Target: Nif11 domain-containing protein, from Bacteria.

Target sequence: MSQQSFVKFLLAARDDPAKRAAYESRNLSQLVFHAKNEGFEFTPEEMAEVVSQLEMGVIIEKDAEPVDGNSSLWRAMWGQTHLGYLLDRVVARHTDDELRTLAETNGAALR

Starting binder sequence: NKGLERHARNLMRMLDDLIREMESDKSFSPGEKKRMADELNYLVFMLLKALATMKLFMRMGRMSKRTYNGWKRQIDDTHARAKAAEFAILN

Here is the predicted structure of the unmutated complex.
Amino acid sequence: MSQQSFVKFLLAARDDPAKRAAYESRNLSQLVFHAKNEGFEFTPEEMAEVVSQLEMGVIIEKDAEPVDGNSSLWRAMWGQTHLGYLLDRVVARHTDDELRTLAETNGAALR
Amino acid sequence: NKGLERHARNLMRMLDDLIREMESDKSFSPGEKKRMADELNYLVFMLLKALATMKLFMRMGRMSKRTYNGWKRQIDDTHARAKAAEFAILN
């Protein structure tokens, strides 16, 4: 159970269109439940921390925008499923090395 | 920072209203129960994400630890209430 598991889940969904489609129809509770059955154990809180860190990376580092309610990234959520938004607008803006580093750093910072 | 806190307050108000409706004595169809559970799950995640962003603001020096801890307590409480409401309406 960890943020690392959620990052691995995101990578698996990115690389597998059938998995992405199956999870796009699921709400938060259903997603957490089914992901656990497939070997990806994480909590909603761990998901939120990963998503927030990835979103901040896009807004601040890649788009060079202030963090507020008008950022280009947060406007891009319109008209997409939440998983589709995450995969197409957030995960896609990061390299595999950046995603691996986030997963390893968060896993190593256990306290 | 003010925008994030306002956003969190709006999410908590919407969640409180939804939870109270889910806990009411009203009879709901299976479709209504599904829609309510789906909306609840969406709002909960948006609220948890807002809290995670507040945590990042605290680490950046844009929000005090006291302010963050106050939000965390309220949001964790609302999350627990939401989980109970979801369980009740689906069972």

All structures and effects on binding were predicted by computation, and none was measured.

## Mutant 1: F57->I

The binder mutation F57->I left predicted affinity about where it was, and the starting design was kept. On binder helix 2, F57 had rested against V67 in a target loop. The shorter isoleucine lost that contact and only grazed target M56, while binder T53 traded target M56 for W74. These changes may have roughly cancelled out.

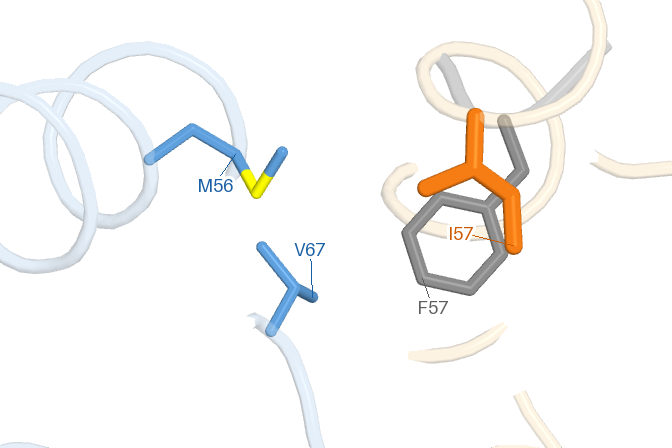
Binder F57->I near target M56 and V67, with the old side chain in gray, the new one in orange and target residues in blue. Here and below, any dashes link polar atoms that lie close in one sampled model; only those that persist from model to model count as bonds in the text.

## Mutant 2: T53->H

With T53->H, the binder performed on a par with the starting design in silico, so T53 stayed. This helix 2 threonine had hydrogen-bonded to target S52 and touched M56. Histidine bonded to target E55 instead and lay against S52, M56, V67 and W74. Its wider reach perhaps only made up for the lost bonds to S52.

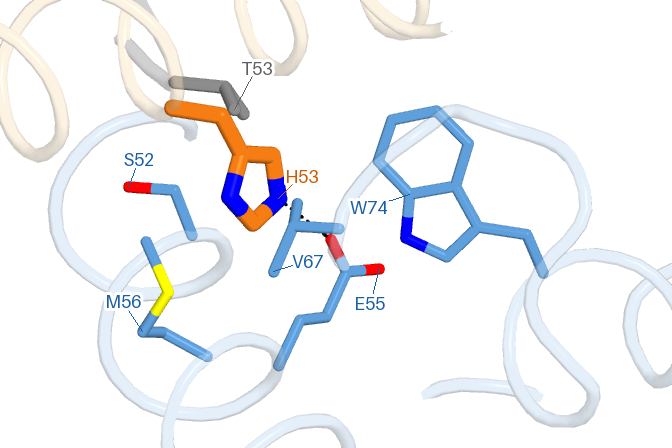
Binder T53->H among target S52, E55, M56, V67 and W74.

## Mutant 3: N41->E and F45->L

The double mutant N41->E and F45->L outperformed the starting design in silico and became the best design so far. On helix 2, E41 kept the asparagine's hydrogen bonds to the side chain and backbone of target S29 and added one to the backbone of L28. A carboxylate is well suited to accepting bonds from exposed backbone NH groups. L45 retained the phenylalanine's contacts with target L28, M47 and H82, but not A48 and V51.

On binder helix 1, R6 gained a salt bridge to target D68, and H7 settled against target G69 and W74. This mutant alone could not separate the effects of the two mutations.

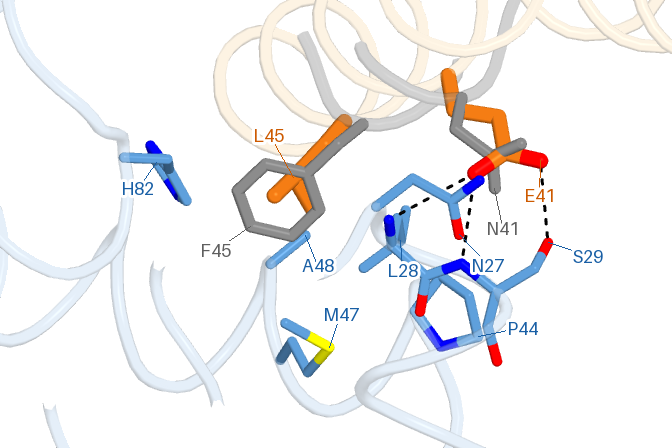
Binder N41->E and F45->L with target N27, L28, S29, P44, M47, A48 and H82.

## Mutant 4: A52->L

Predicted affinity fell sharply with A52->L, and the mutation was dropped. The small helix 2 alanine had sat against target E49. The mutant could not be placed reliably on the target, so its contacts were unknown. Possibly the two helices ran too close here to admit a branched leucine.

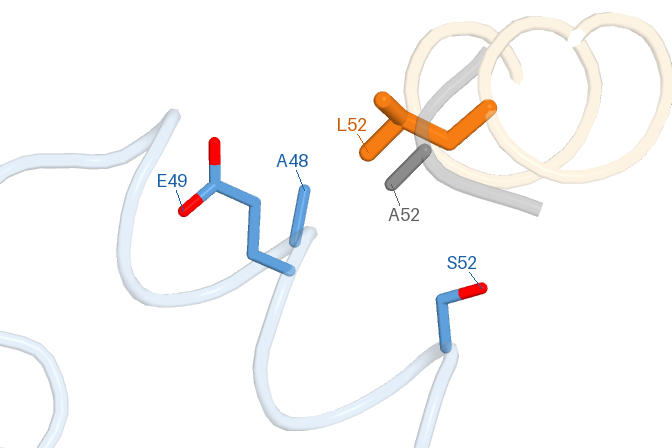
Binder A52->L beside target A48, E49 and S52.

## Mutant 5: F57->M

F57->M was expected to reduce affinity and was not kept. Methionine found no lasting partner in place of the ring's contact with target V67, and binder R6 and H7 lost their hold on target D68, G69 and W74. A flexible chain may have supported this target loop less well than phenylalanine or the stiffer isoleucine.

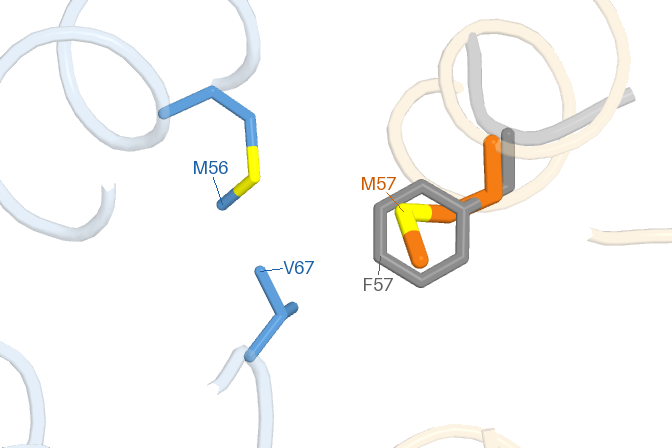
Binder F57->M with target M56 and V67.

## Mutant 6: H7->Q

The H7->Q mutant underperformed the best design so far by a wide margin in silico. On helix 1, histidine had touched both target G69 and W74, whereas glutamine reached only W74. The salt bridge from binder R6 to target D68 also disappeared. The flat ring probably helped seat helix 1 against the loop, and H7 was retained.

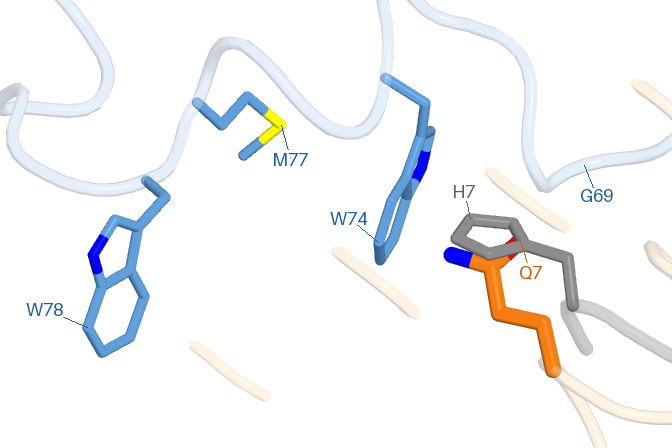
Binder H7->Q near target G69, W74, M77 and W78.

## Mutant 7: D38->Q

D38->Q brought a large fall in predicted affinity and was discarded. The helix 2 aspartate had hydrogen-bonded to target N27. Glutamine still touched that residue but made no bond, and binder H7 slipped off target G69. The short carboxylate seemed to put an acceptor where the longer, neutral amide could not.

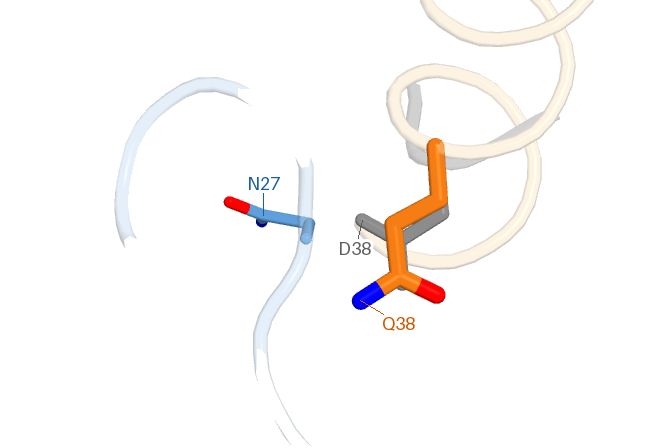
Binder D38->Q next to target N27.

## Mutant 8: G3->D

The mutation G3->D was expected to reduce affinity greatly, so glycine stayed. Near the start of helix 1, G3 had only brushed target V67, D68 and G69. Aspartate pressed a negative charge against target D68, and the contacts of binder R6 and H7 were lost. Charge repulsion was a likely cause, perhaps compounded by crowding.

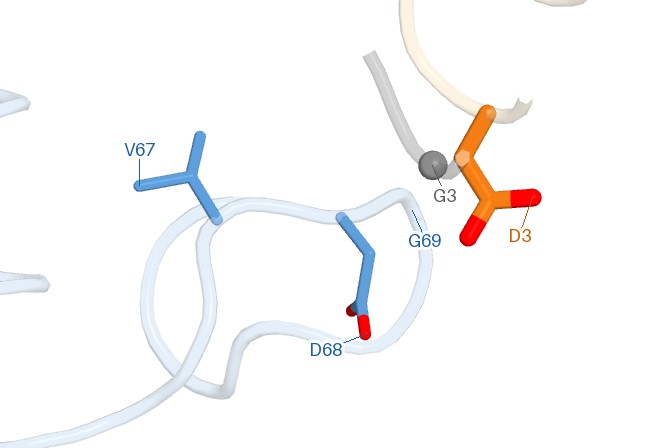
Binder G3->D beside target V67, D68 and G69.

## Mutant 9: K49->L

With K49->L, predicted affinity fell far below that of the best design so far, and the mutant was set aside. The helix 2 lysine had done two jobs, lying along target A48, V51 and H82 while its charged tip paired with target E55. Leucine kept only A48 and V51, and helix 1 contacts were also lost. Hydrophobic contact apparently could not replace lysine's reach and charge.

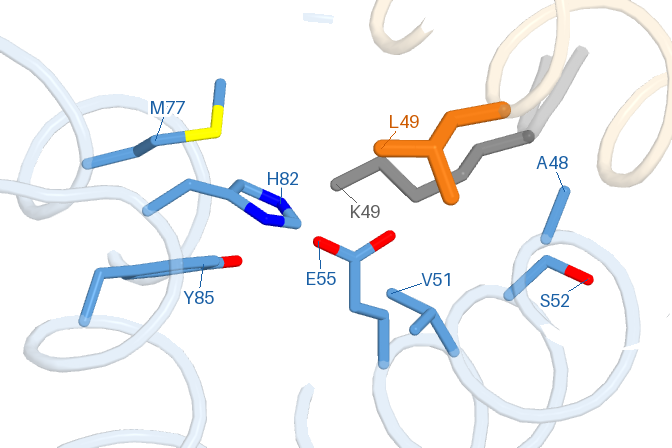
Binder K49->L among target A48, V51, S52, E55, M77, H82 and Y85.

## Mutant 10: E41->R

In silico, E41->R underperformed heavily, and E41 was kept. Arginine still made a hydrogen bond to target S29, but lost the glutamate's bonds to the backbone of L28 and S29 and its packing against L28. An arginine side chain donates hydrogen bonds, which probably suited it poorly to a site offering backbone NH groups.

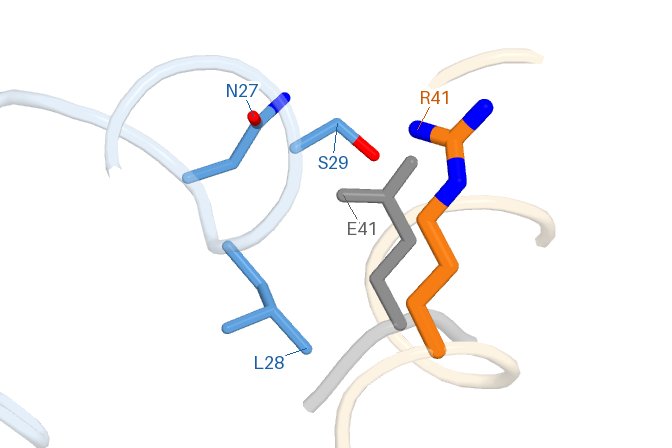
Binder E41->R with target N27, L28 and S29.

## Mutant 11: K49->H

A steep fall in predicted affinity followed K49->H, which was not carried forward. Histidine preserved the contacts with target A48, V51 and H82 but not the salt bridge to E55, and binder R6 parted from target D68. As with leucine, a shorter and largely uncharged side chain seemed unable to serve the target's glutamate.

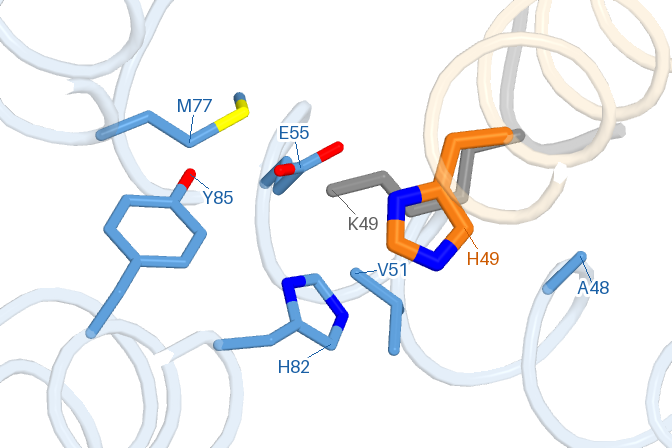
Binder K49->H among target A48, V51, E55, M77, H82 and Y85.

## Mutant 12: F57->R

F57->R was expected to reduce affinity substantially, leaving the best design so far unchanged. Where phenylalanine had leaned on target V67, arginine merely skimmed I60 and V67, and the bridge from binder R6 to target D68 was lost. A charge beside these nonpolar residues may explain why arginine fared worse than isoleucine or methionine.

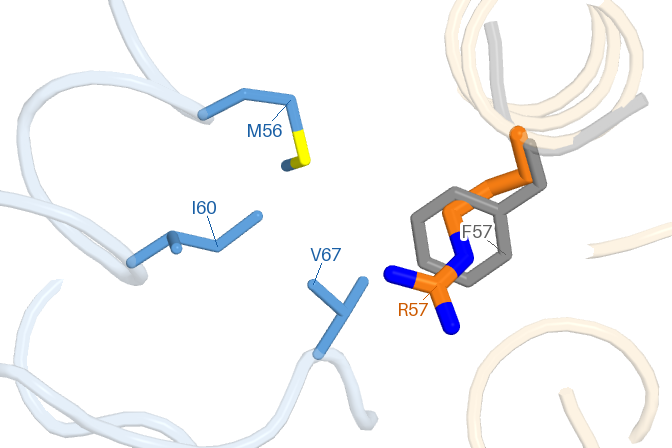
Binder F57->R near target M56, I60 and V67.

## Mutant 13: M46->F

Predicted affinity rose with M46->F, and this mutant became the best design so far. On helix 2, methionine had contacted target M77 and W78. Phenylalanine kept both and added target H82, which binder L45 gave up. Binder Y42 also gained contacts with target N27 and L28 and a hydrogen bond to the backbone of R26. The broad, rigid ring probably fitted this partly aromatic patch more fully.

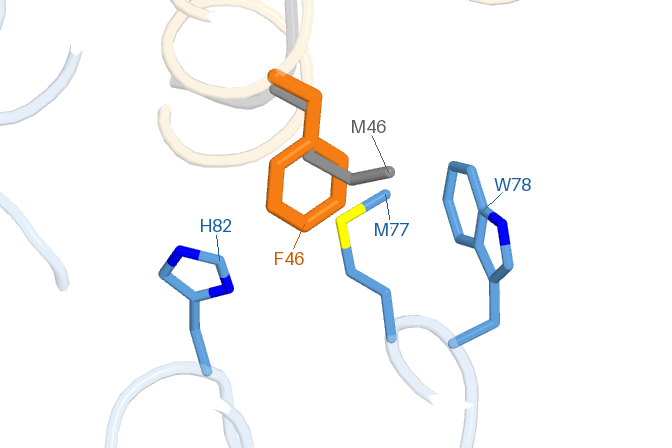
Binder M46->F with target M77, W78 and H82.

## Mutant 14: A52->R

The A52->R mutant underperformed in silico and was dropped. Alanine had simply touched target E49, whereas arginine formed a salt bridge with it and also reached target A48. However, binder K55 lost its own bridge to E49, and binder T53 lost both hydrogen bonds to target S52. The long side chain appeared to displace existing interactions, consistent with the poor tolerance of leucine here.

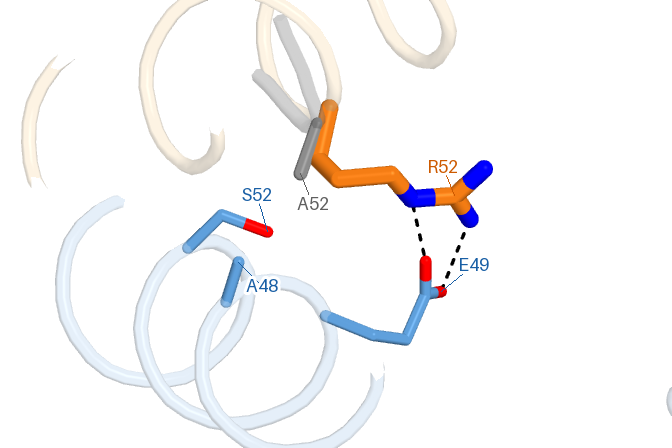
Binder A52->R beside target A48, E49 and S52.

## Mutant 15: E41->N

Restoring the starting residue with E41->N made predicted affinity fall sharply, so glutamate stayed. Asparagine matched its hydrogen bonds to target S29 and its packing on L28, and local contacts did not explain the drop. Farther away, binder L4 lost target V67 and W74, including a backbone hydrogen bond to V67. The reversal suggested that E41 had contributed to the gain in mutant 3, perhaps through its charge.

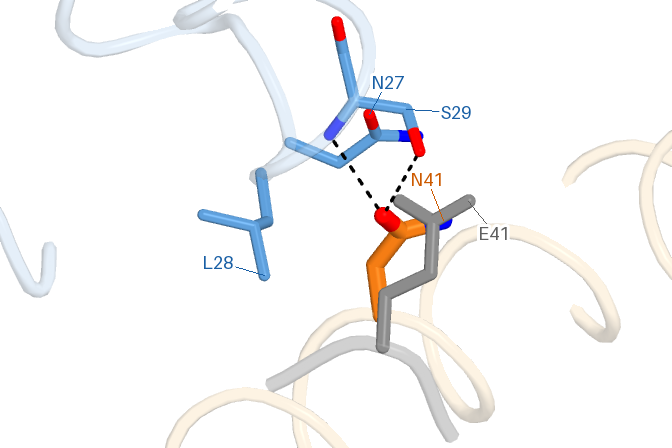
Binder E41->N with target N27, L28 and S29.

## Mutant 16: M14->Q and K49->R

Together, M14->Q and K49->R were expected to reduce affinity greatly, and neither was kept. M14 on helix 1 had rested on target W78, but glutamine made no stable contact. Binder L11 also left W78, and binder L4 left target W74. R49 preserved the salt bridge to target E55 while shifting from target A48 to S52 and W74. Poorer coverage of the tryptophans was a plausible cause, though either mutation could have been responsible.

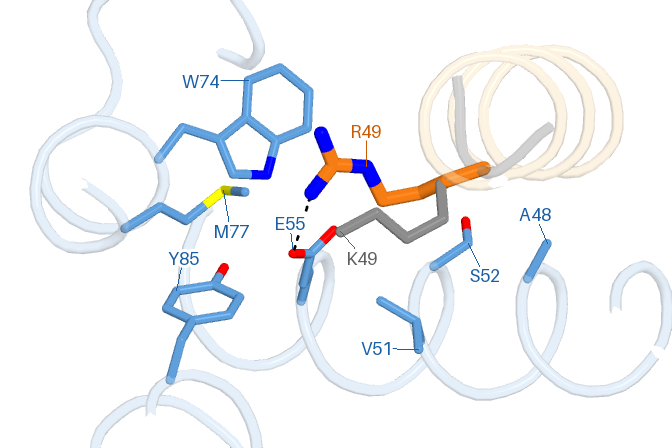
Binder K49->R among target A48, V51, S52, E55, W74, M77 and Y85.

## Mutant 17: L11->K and F46->L

The mutant carrying L11->K and F46->L greatly underperformed the best design so far in silico and was discarded. Both original residues had touched target W78. Lysine held no lasting contact, and the smaller leucine lost target W78 and H82 and scarcely reached M77. Binder L4 also came away from target V67 and W74. Both mutations thinned the hydrophobic packing, so the loss could not be assigned to one.

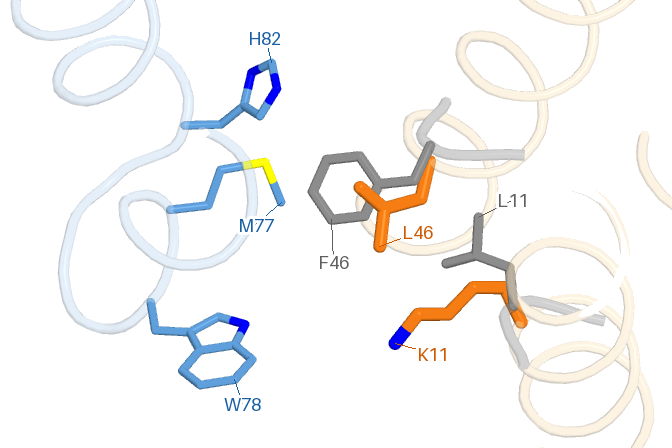
Binder L11->K and F46->L near target M77, W78 and H82.

## Mutant 18: L45->K and K49->L

Predicted affinity fell steeply with L45->K and K49->L, and the pair was rejected. K45 kept target M47 and hydrogen-bonded to H82, but gave up the leucine's contact with target L28. L49 again lacked the salt bridge to target E55, and binder L4 lost its contacts. K49->L had already been very costly alone in an earlier design, so the effect of K45 remained uncertain.

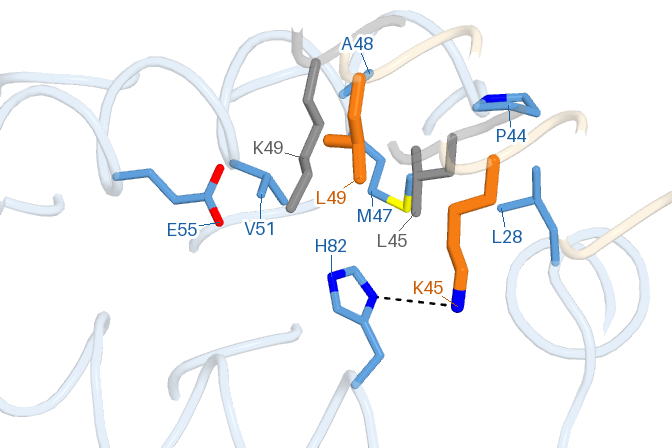
Binder L45->K and K49->L with target L28, P44, M47, A48, V51, E55 and H82.

## Mutant 19: H79->Y

H79->Y was expected to enhance affinity and was kept. On helix 3, histidine had only grazed target E45, and tyrosine was similarly marginal against P44 and E45, so direct contacts did not explain the gain. Elsewhere, binder E41 added packing against target N27 and S29, and binder Y42 moved its hydrogen bond from the backbone of target R26 to that of M77. The effect may have come indirectly, through the seating of helix 2.

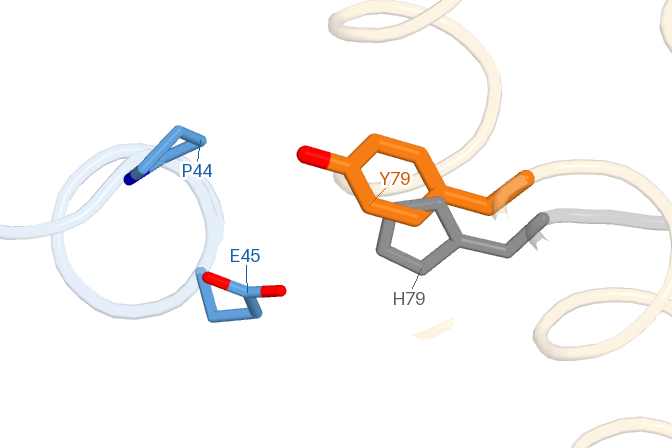
Binder H79->Y near target P44 and E45.

## Final design

Mutant 19 was the best design overall. It carried N41->E, F45->L, M46->F and H79->Y, far outperformed the starting design in silico, and had a confidently predicted interface.

Final binder sequence: NKGLERHARNLMRMLDDLIREMESDKSFSPGEKKRMADELEYLVLFLLKALATMKLFMRMGRMSKRTYNGWKRQIDDTYARAKAAEFAILN

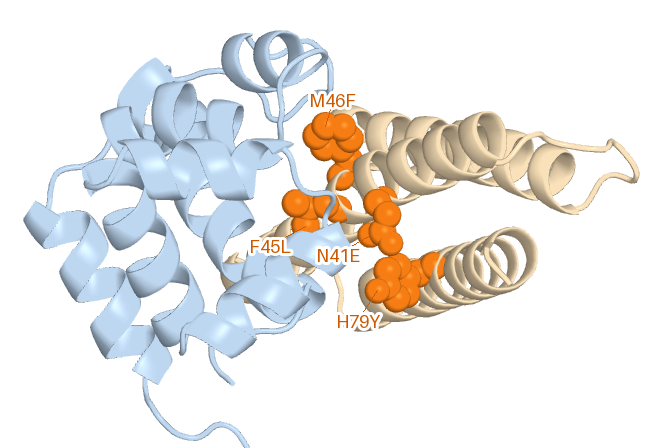
The whole final complex, with the target in pale blue, the binder in pale orange and the side chains that differ from the start as orange spheres.

## What the predictions favored

Binder helix 2 carried most of the modelled interface. Facing target N27, L28 and S29, the predictions favored acidic hydrogen-bond acceptors, D38 and E41. In the middle of the helix they favored an aromatic F46 against target M77, W78 and H82, and a long, positive K49 paired with target E55. Nonpolar L45 lay against target L28, although its own benefit was never isolated.

Farther along, a small A52 appeared to leave room for binder T53 to bond with target S52 and for binder K55 to pair with target E49. Binder position 53 also tolerated histidine, and position 57 did best with phenylalanine or isoleucine.

Binder helix 1 supplied a second surface, with L4 on target V67 and W74, R6 paired with target D68, the H7 ring on target G69 and W74, and nonpolar L11 and M14 over target W78. On helix 3, tyrosine was preferred to histidine at position 79 despite little direct contact.

The binder changes to avoid, by these predictions, were an acid at position 3, loss of the ring at 7, loss of the carboxylate at 38 or 41, a shorter neutral residue at 49, bulk at 52, and methionine or arginine at 57. Helix 1 contacts often vanished in mutants with lower predicted affinity, even when the mutation lay on helix 2, suggesting that the predictions favored keeping both helices seated together.